Sequence changes in a minibinder against MraZ

The target was the transcriptional regulator MraZ from Gemmatimonadetes.

Target sequence: MDGFLGSYRHSLDAKGRVSLPAPFRHGSDSESFVLIRAHDDALTLYPDDAWREVANRLREMRERRPDVRHLLLRLTGNAHRIVPDGQGRILIPERLREEAHLDDEVLIVGALDKIEIWNPEWFEQRTAVGPEEFDELAASIFA

Starting binder sequence: SEEEEDEEAIRIIAQGIRYFVTEMRFGREQGKEKSLSDFSPKEQEFLQKIKDKGKELMKKYGLSKEQFIKILYKYAVYN

Predicted starting complex, target first:
Amino acid sequence: MDGFLGSYRHSLDAKGRVSLPAPFRHGSDSESFVLIRAHDDALTLYPDDAWREVANRLREMRERRPDVRHLLLRLTGNAHRIVPDGQGRILIPERLREEAHLDDEVLIVGALDKIEIWNPEWFEQRTAVGPEEFDELAASIFA
Amino acid sequence: SEEEEDEEAIRIIAQGIRYFVTEMRFGREQGKEKSLSDFSPKEQEFLQKIKDKGKELMKKYGLSKEQFIKILYKYAVYN
Repeated sequence: MDGFLGSYRHSLDAKGRVSLPAPFRHGSDSESFVLIRAHDDALTLYPDDAWREVANRLREMRERRPDVRHLLLRLTGNAHRIVPDGQGRILIPERLREEAHLDDEVLIVGALDKIEIWNPEWFEQRTAVGPEEFDELAASIFA
Repeated sequence: SEEEEDEEAIRIIAQGIRYFVTEMRFGREQGKEKSLSDFSPKEQEFLQKIKDKGKELMKKYGLSKEQFIKILYKYAVYN
């Protein structure tokens, strides 16, 4: 099965660097990533091909909704191109760490075509799954 | 071993289903119902792989759908 999978608990160093899990370093052809806060609870790290699809959708929205062009510029203006260093670490800018409530420990989660970076306690609270909603989707998948 | 590979596949399927459940829940909370067109091509490809592999495992181990889903839920919560 392809894509980014699994979750890994890693520490941030004093500069705000965190090692990408080895599977995520080897599971991507990308030399760089785009780091952005795509939703309220976490940061998202897009490899080049996934970012290209996001960028296309943002361009389409800008054309369809000129009234939100300003907000789209704020979103992309806060995106950061990230190149892992020689040790496979990425730097998470302080503002993004603060906005995502990242402390000295983070959870790095594979999200198929992208990677998410979470406060570990927030992840558990937001992704807890009950048996009914799990069973409902699973039953639909295997119908 | 073959058993270890099958267990890893079960874990991947379970965590994949959990992922889709939470993504759909997040969409509803933001007033944005997620449909098939909203999932990326990579996500849709993964969903198909989950479907195919799950059917393979159910057949291999003689599991009903209900039995398999119970196993998957354990891996979704206790992994």

All structures and binding effects described here are computed predictions that only experiments could confirm.

1. The change p.Ile13Met was predicted to be neutral. In helix 1 of the binder, Ile13 had only grazed the target's Met1 and Phe142. The more flexible methionine settled against Phe142, as did the binder's Ile69, but this extra hydrophobic contact brought no clear advantage. The starting design was retained.

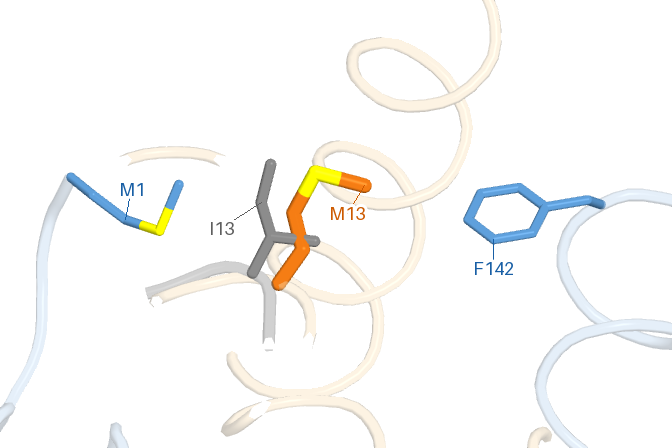
Close-up of p.Ile13Met near target Met1 and Phe142, with the old side chain gray, the new one orange and target residues blue. These views use one predicted model apiece and draw its polar contacts as dashes; the text follows the consensus of the predictions, so the two can differ.

2. The variant p.Arg18Trp + p.Glu43Arg was predicted to be strongly deleterious and was discarded. The binder's Arg18, in helix 1, had hydrogen-bonded to target Thr127, including its backbone, while Glu43, in helix 2, lay against target Leu112 and near the like-charged Asp113. The variant could not be placed reliably on the target. Tryptophan cannot reproduce arginine's reach and multiple hydrogen-bond donors, a plausible cause, although neither change was tested alone.

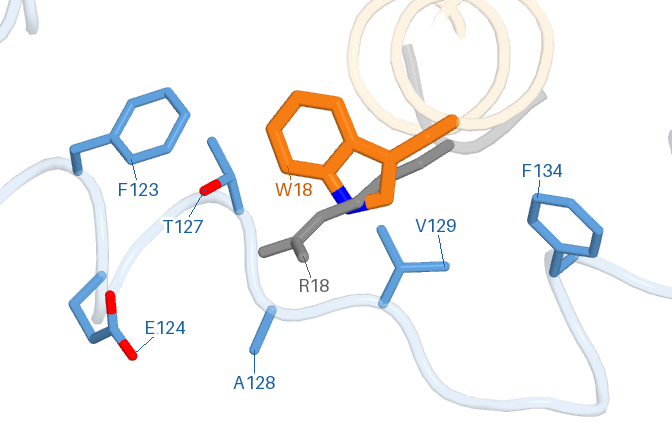
Close-up of p.Arg18Trp with target Glu124, Thr127 and Val129.

3. With p.Ile50Val + p.Lys51Val, both in helix 2, predicted binding was essentially unchanged. Shortening Ile50 reduced its contact with target Phe142 to a light touch, while Val51 met target Ile141 as the lysine had. The binder's Lys55 also reached Phe142, perhaps compensating. The starting design remained the best design so far.

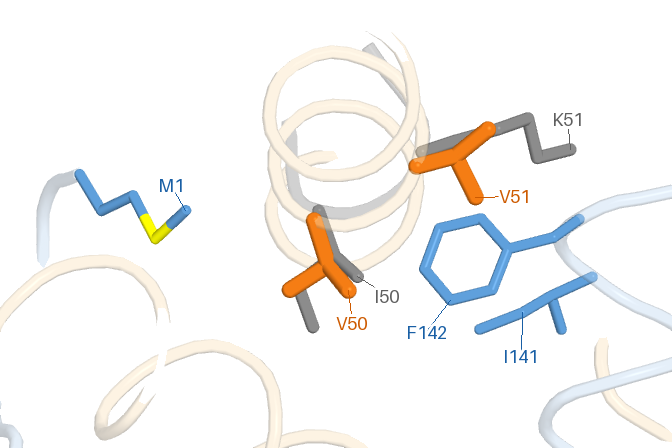
Close-up of p.Ile50Val + p.Lys51Val with target Met1, Ile141 and Phe142.

4. The pair p.Lys51Ile + p.Ile69Tyr was predicted to be harmless, but offered no gain and was not kept. Ile51 preserved the contact with target Ile141, suggesting that a nonpolar surface could stand in for lysine's hydrocarbon stem. In helix 3, Tyr69 still covered target Ala138 and Ala139, but exchanged Phe134 and Asp135 for Phe142. The binder's Ile17 and Lys65 lost touch with Phe142, so contacts were largely redistributed.

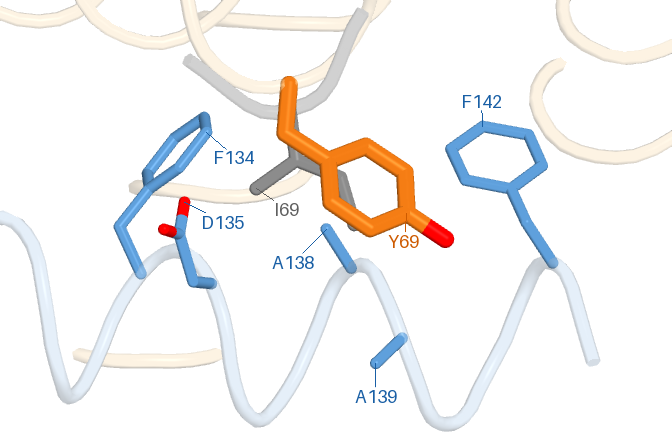
Close-up of p.Ile69Tyr with target Phe134, Ala138, Ala139 and Phe142.

5. The combination p.Phe20Met + p.Arg25Tyr + p.Lys42Arg + p.Ile69Phe was predicted to weaken binding greatly, leaving no dependable model of the complex, and was dropped. The binder's Phe20 had brushed target Leu112 and Leu137, Lys42 had touched Asp113, and Ile69 had rested on the helix around Ala138. Arg25, in helix 1, had formed a salt bridge with target Glu133 and hydrogen bonds to the backbone of Arg126 and Ala128. Losing that network was the likeliest cause, particularly as variant 4 had tolerated an aromatic ring at position 69.

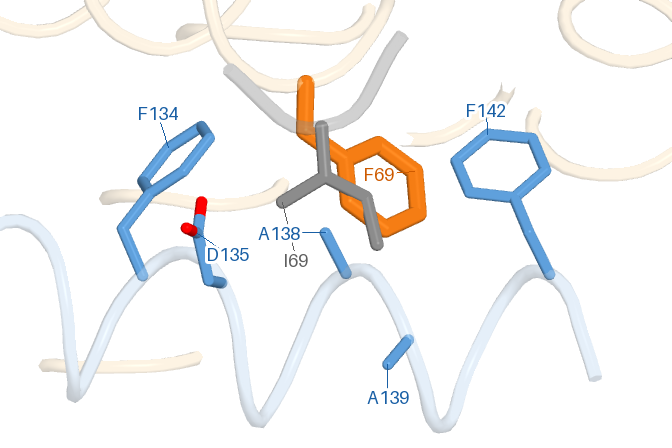
Close-up of p.Ile69Phe with target Phe134, Asp135, Ala138 and Phe142.

6. After p.Thr22Asp + p.Phe26Tyr + p.Glu29Asp + p.Phe46Leu, predicted binding was much weaker, and the variant was rejected. In helix 1, Thr22 had contacted target Thr127, Phe26 had met Trp118 and Arg126, and Glu29 had paired with Arg126. In helix 2, Phe46 had covered target Met1, Leu5 and Leu112. Burying a charge at position 22 or shrinking the ring at 46 could have been costly, but no trustworthy arrangement emerged to distinguish these possibilities.

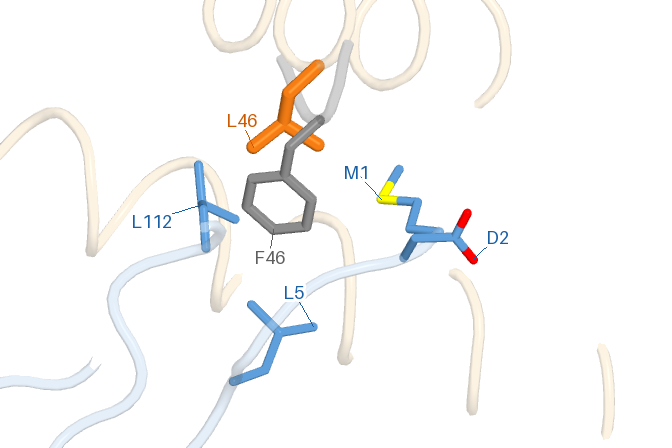
Close-up of p.Phe46Leu with target Met1, Leu5 and Leu112.

7. The helix 1 changes p.Tyr19Leu + p.Phe26Arg were predicted to be beneficial. Tyr19 had leaned on target Ala111 and Leu112, whereas the smaller leucine met Val109, and the binder's Phe20 now reached Leu112. Arg26 lay against target His39 instead of Trp118 and Arg126. A better fit along the target's hydrophobic strand may have outweighed the loss of the salt bridge from binder Glu29 to target Arg126. Both changes were carried forward, their contributions unresolved.

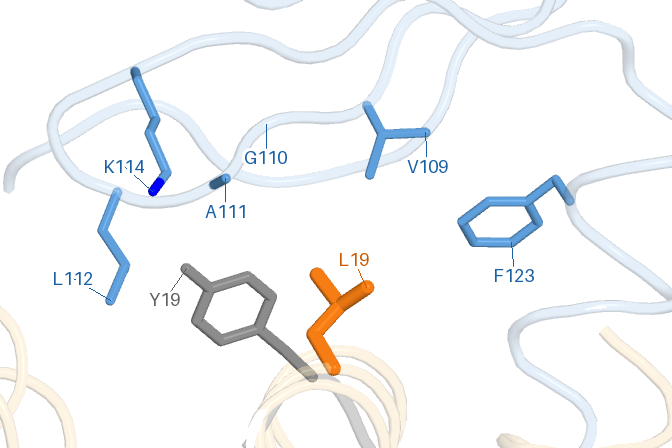
Close-up of p.Tyr19Leu with target Val109, Ala111 and Leu112.

8. The variant p.Ile12Thr + p.Ile13Met + p.Glu43Gln + p.Lys49Glu was predicted to strengthen binding and became the best design so far. Gln43 kept the contact with target Leu112 while removing a negative charge from the neighborhood of Asp113, and the binder's Glu23 gained a salt bridge to target Lys114. However, Thr12 largely withdrew from target Met1 and Leu5, Met13 only grazed Phe142, and Glu49 gave up lysine's salt bridge to Asp2. More favorable electrostatics around Asp113 and Lys114 offered a possible explanation, but no single change could be credited.

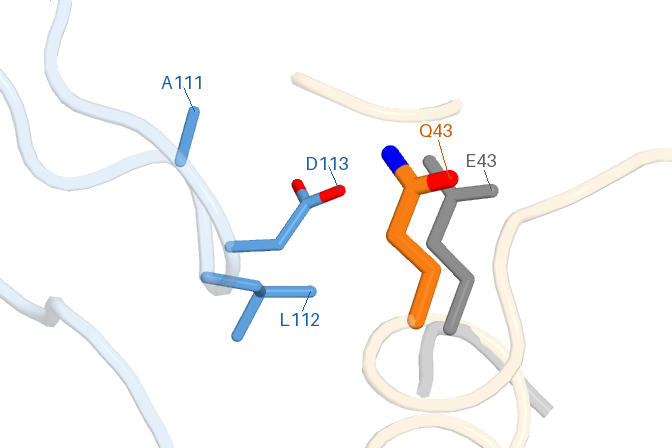
Close-up of p.Glu43Gln with target Ala111, Leu112 and Asp113.

9. The set p.Ile17Ser + p.Val21Glu + p.Leu36Tyr + p.Tyr73Phe was predicted to be very harmful and was abandoned, with the binder's placement left uncertain. Ile17 and Val21 in helix 1, with Leu36 in the following loop, had surrounded target Leu137, and Ile17 had also touched Phe134 and Ile141. Serine and glutamate were probably poor partners for this hydrophobic surface. In helix 3, phenylalanine also lacked the hydroxyl with which Tyr73 could hydrogen-bond to the backbone of target Val129.

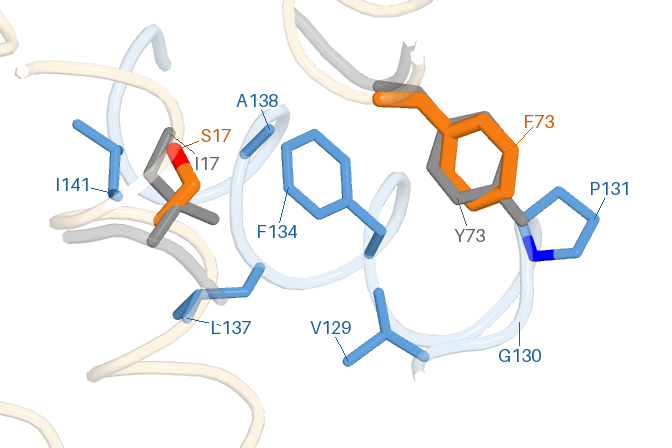
Close-up of p.Tyr73Phe + p.Ile17Ser, laid onto the earlier design's pose, with target Val129, Phe134, Leu137 and Ile141.

10. With p.Phe46Gln + p.Ile69Lys, the modelled interaction got weaker, and neither change was kept. Gln46 still touched target Leu112 but lost Leu5. Lys69 formed a salt bridge with target Asp135 and stayed against Ala138, yet lost Ala139 and Phe142. The new ion pair apparently did not repay the hydrophobic contact surrendered at the two sites.

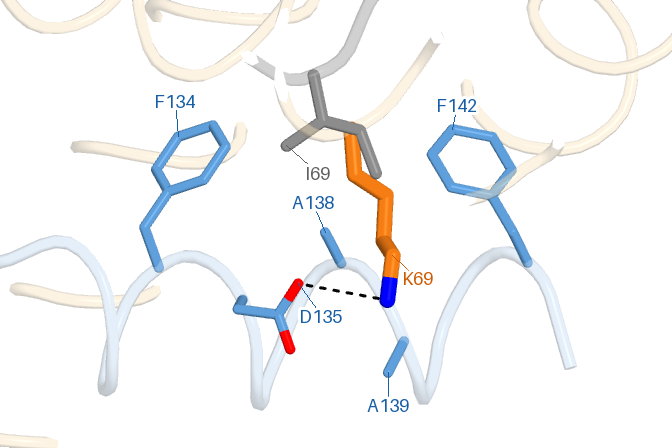
Close-up of p.Ile69Lys with target Asp135, Ala138, Ala139 and Phe142.

11. The changes p.Lys42Asp + p.Phe68Ile were predicted to be deleterious and were set aside. In helix 2, Lys42 had lain against target Asp113, so aspartate brought two negative charges together. In helix 3, Ile68 maintained phenylalanine's contact with target Phe142, but the binder's Met58 lost its own. Charge repulsion, a looser fit around Phe142, or both could have been responsible.

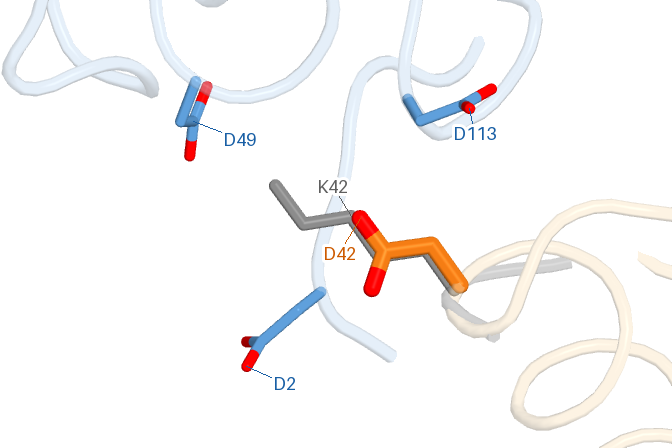
Close-up of p.Lys42Asp with target Asp2, Asp49 and Asp113.

12. The variant p.Met24Leu + p.Lys51Ile + p.Lys65Trp + p.Leu72Tyr was predicted to weaken binding sharply, yielded no credible bound position, and was discarded. The binder's Met24 had touched target Leu137, and Lys51 had skimmed the target's C-terminus, where isoleucine had been tolerated in variant 4. In helix 3, Lys65 had hydrogen-bonded to the backbone of target Phe142, and Leu72 had fitted against Phe134 and Phe142. Two bulky aromatic replacements may have overcrowded this region.

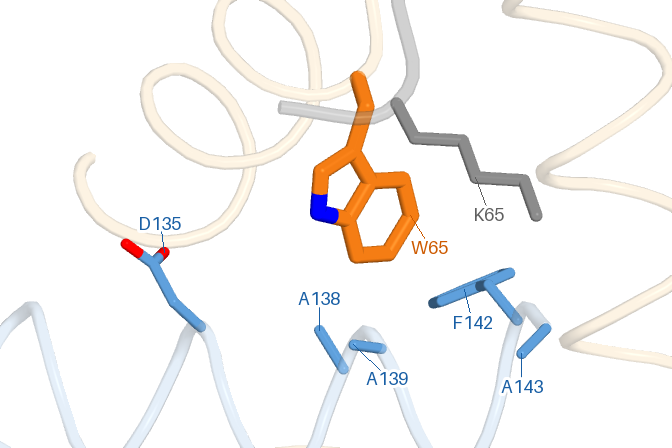
Close-up of p.Lys65Trp with target Ala139, Phe142 and Ala143.

13. For p.Leu19Ala + p.Ser40Val + p.Lys42Ile + p.Lys51Glu, predicted binding was far weaker, so the best design so far stood. Leu19 had by now been resting on target Phe123, but alanine made no lasting contact. Replacing the loop residue Ser40 removed a hydrogen bond to target Asp113, and Val40 instead met Val54 and Arg57. Ile42 moved from target Asp113 to Leu112, while Glu51 lay against Ile141. These new partners suggested that the binder had shifted, perhaps because it had lost anchors at Phe123 and Asp113.

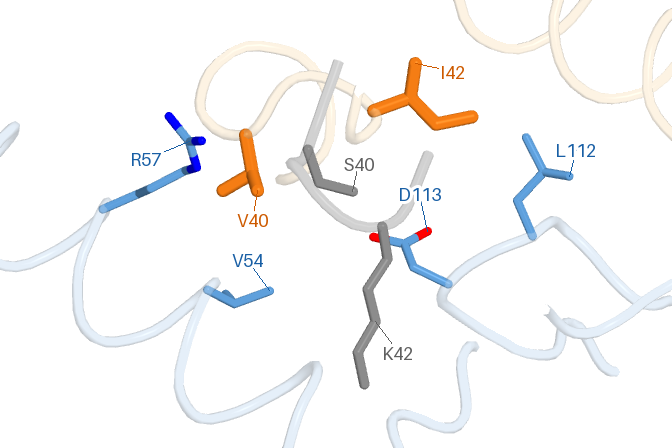
Close-up of p.Ser40Val + p.Lys42Ile, with the old binder laid onto the new pose, showing target Val54, Arg57, Leu112 and Asp113.

14. The pair p.Gln15Tyr + p.Lys65Gln was predicted to be helpful, and both changes were adopted. In helix 1, Gln15 had made only glancing contact with target Ser7 and Phe123. Tyrosine lay against Leu5 and Gly6 and hydrogen-bonded to the backbone of Gly6 and Gly110, where the absence of side chains probably eased its approach. Gln65 stayed against target Phe142 but lost lysine's backbone hydrogen bond. The contacts therefore pointed to Tyr15 as the source of the gain, though it was not tested alone.

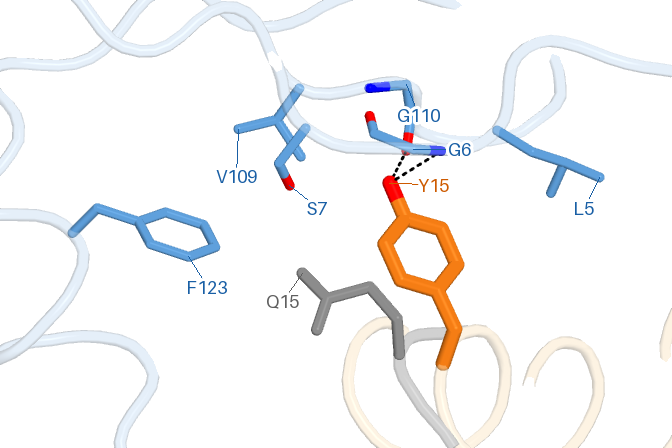
Close-up of p.Gln15Tyr with target Leu5, Gly6, Ser7 and Gly110.

15. With p.Ile17Met, the modelled interaction got stronger, and the change was kept. In helix 1, Ile17 had been touching target Phe134 and Ile141. Methionine retained both and added Leu137 and Ala138, its long, unbranched side chain apparently following the target helix more closely. The binder's Arg18 also gained a salt bridge to target Glu124. Here the improvement could be assigned to a single change.

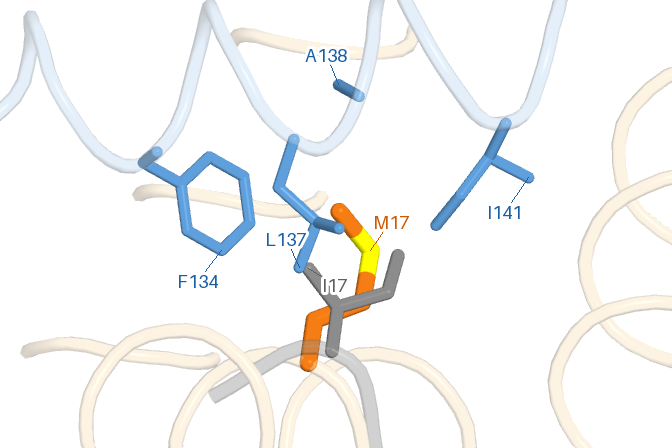
Close-up of p.Ile17Met with target Phe134, Leu137, Ala138 and Ile141.

16. The variant p.Met17Ile + p.Met24Ala was predicted to be harmful and was not retained. Restoring isoleucine removed the contacts with target Leu137 and Ala138, and the salt bridge from binder Arg18 to target Glu124 disappeared. Ala24 lost methionine's faint contact with Leu137. The result agreed with the preference for Met17 in variant 15, although shortening residue 24 may also have contributed.

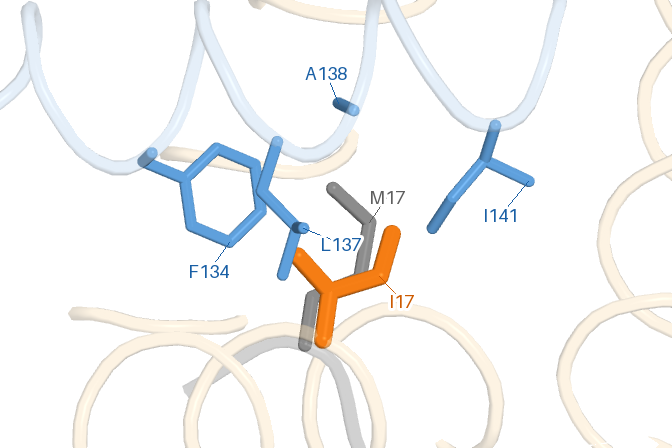
Close-up of p.Met17Ile with target Phe134, Leu137, Ala138 and Ile141.

Variant 15 was the best design overall, with a confidently modelled interface and much stronger predicted binding than the starting design. It carried p.Ile12Thr + p.Ile13Met + p.Gln15Tyr + p.Ile17Met + p.Tyr19Leu + p.Phe26Arg + p.Glu43Gln + p.Lys49Glu + p.Lys65Gln.

Final binder sequence: SEEEEDEEAIRTMAYGMRLFVTEMRRGREQGKEKSLSDFSPKQQEFLQEIKDKGKELMKKYGLSQEQFIKILYKYAVYN

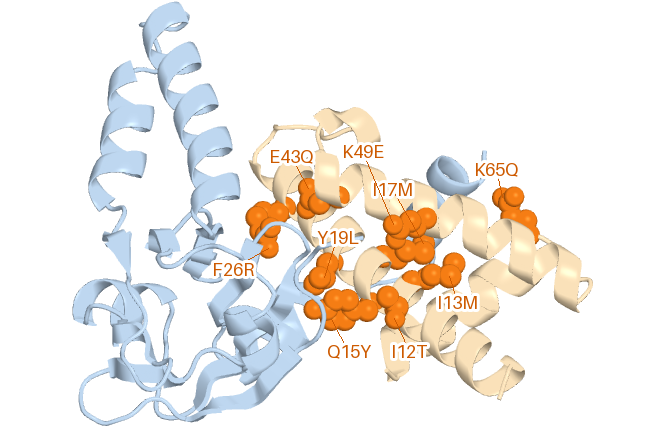
The whole final complex, with the target pale blue, the binder pale orange and side chains that differ from the start as orange spheres.

The predictions favored a binder that covered the target's C-terminal helix, from Phe134 to Phe142, with well-fitting hydrophobic side chains. Methionine at binder position 17 had the most direct support, alongside Val21, Phe68, Ile69 and Leu72. On the target's neighboring strand and loops, the favored binder offered Tyr15 to the glycine backbones, Leu19 to Val109 and Phe123, and Phe20 and Phe46 to Leu112.

Around these patches, the predictions favored arginines at binder positions 18, 25 and 26, opposite target Glu124, Glu133 and Asp41, respectively, and Tyr73 against the Val129 backbone. Near target Asp113, they favored the hydrogen-bonding Ser40, positive Lys42 and neutral Gln43. Binder positions 13 and 51 appeared more permissive.

Disfavored variants put polar or charged groups on the hydrophobic patches, placed an acid beside target Asp113, removed binder Arg18 or Arg25, or added aromatic bulk at binder positions 65 and 72. Because those changes all came in combinations, each individual warning remained an inference.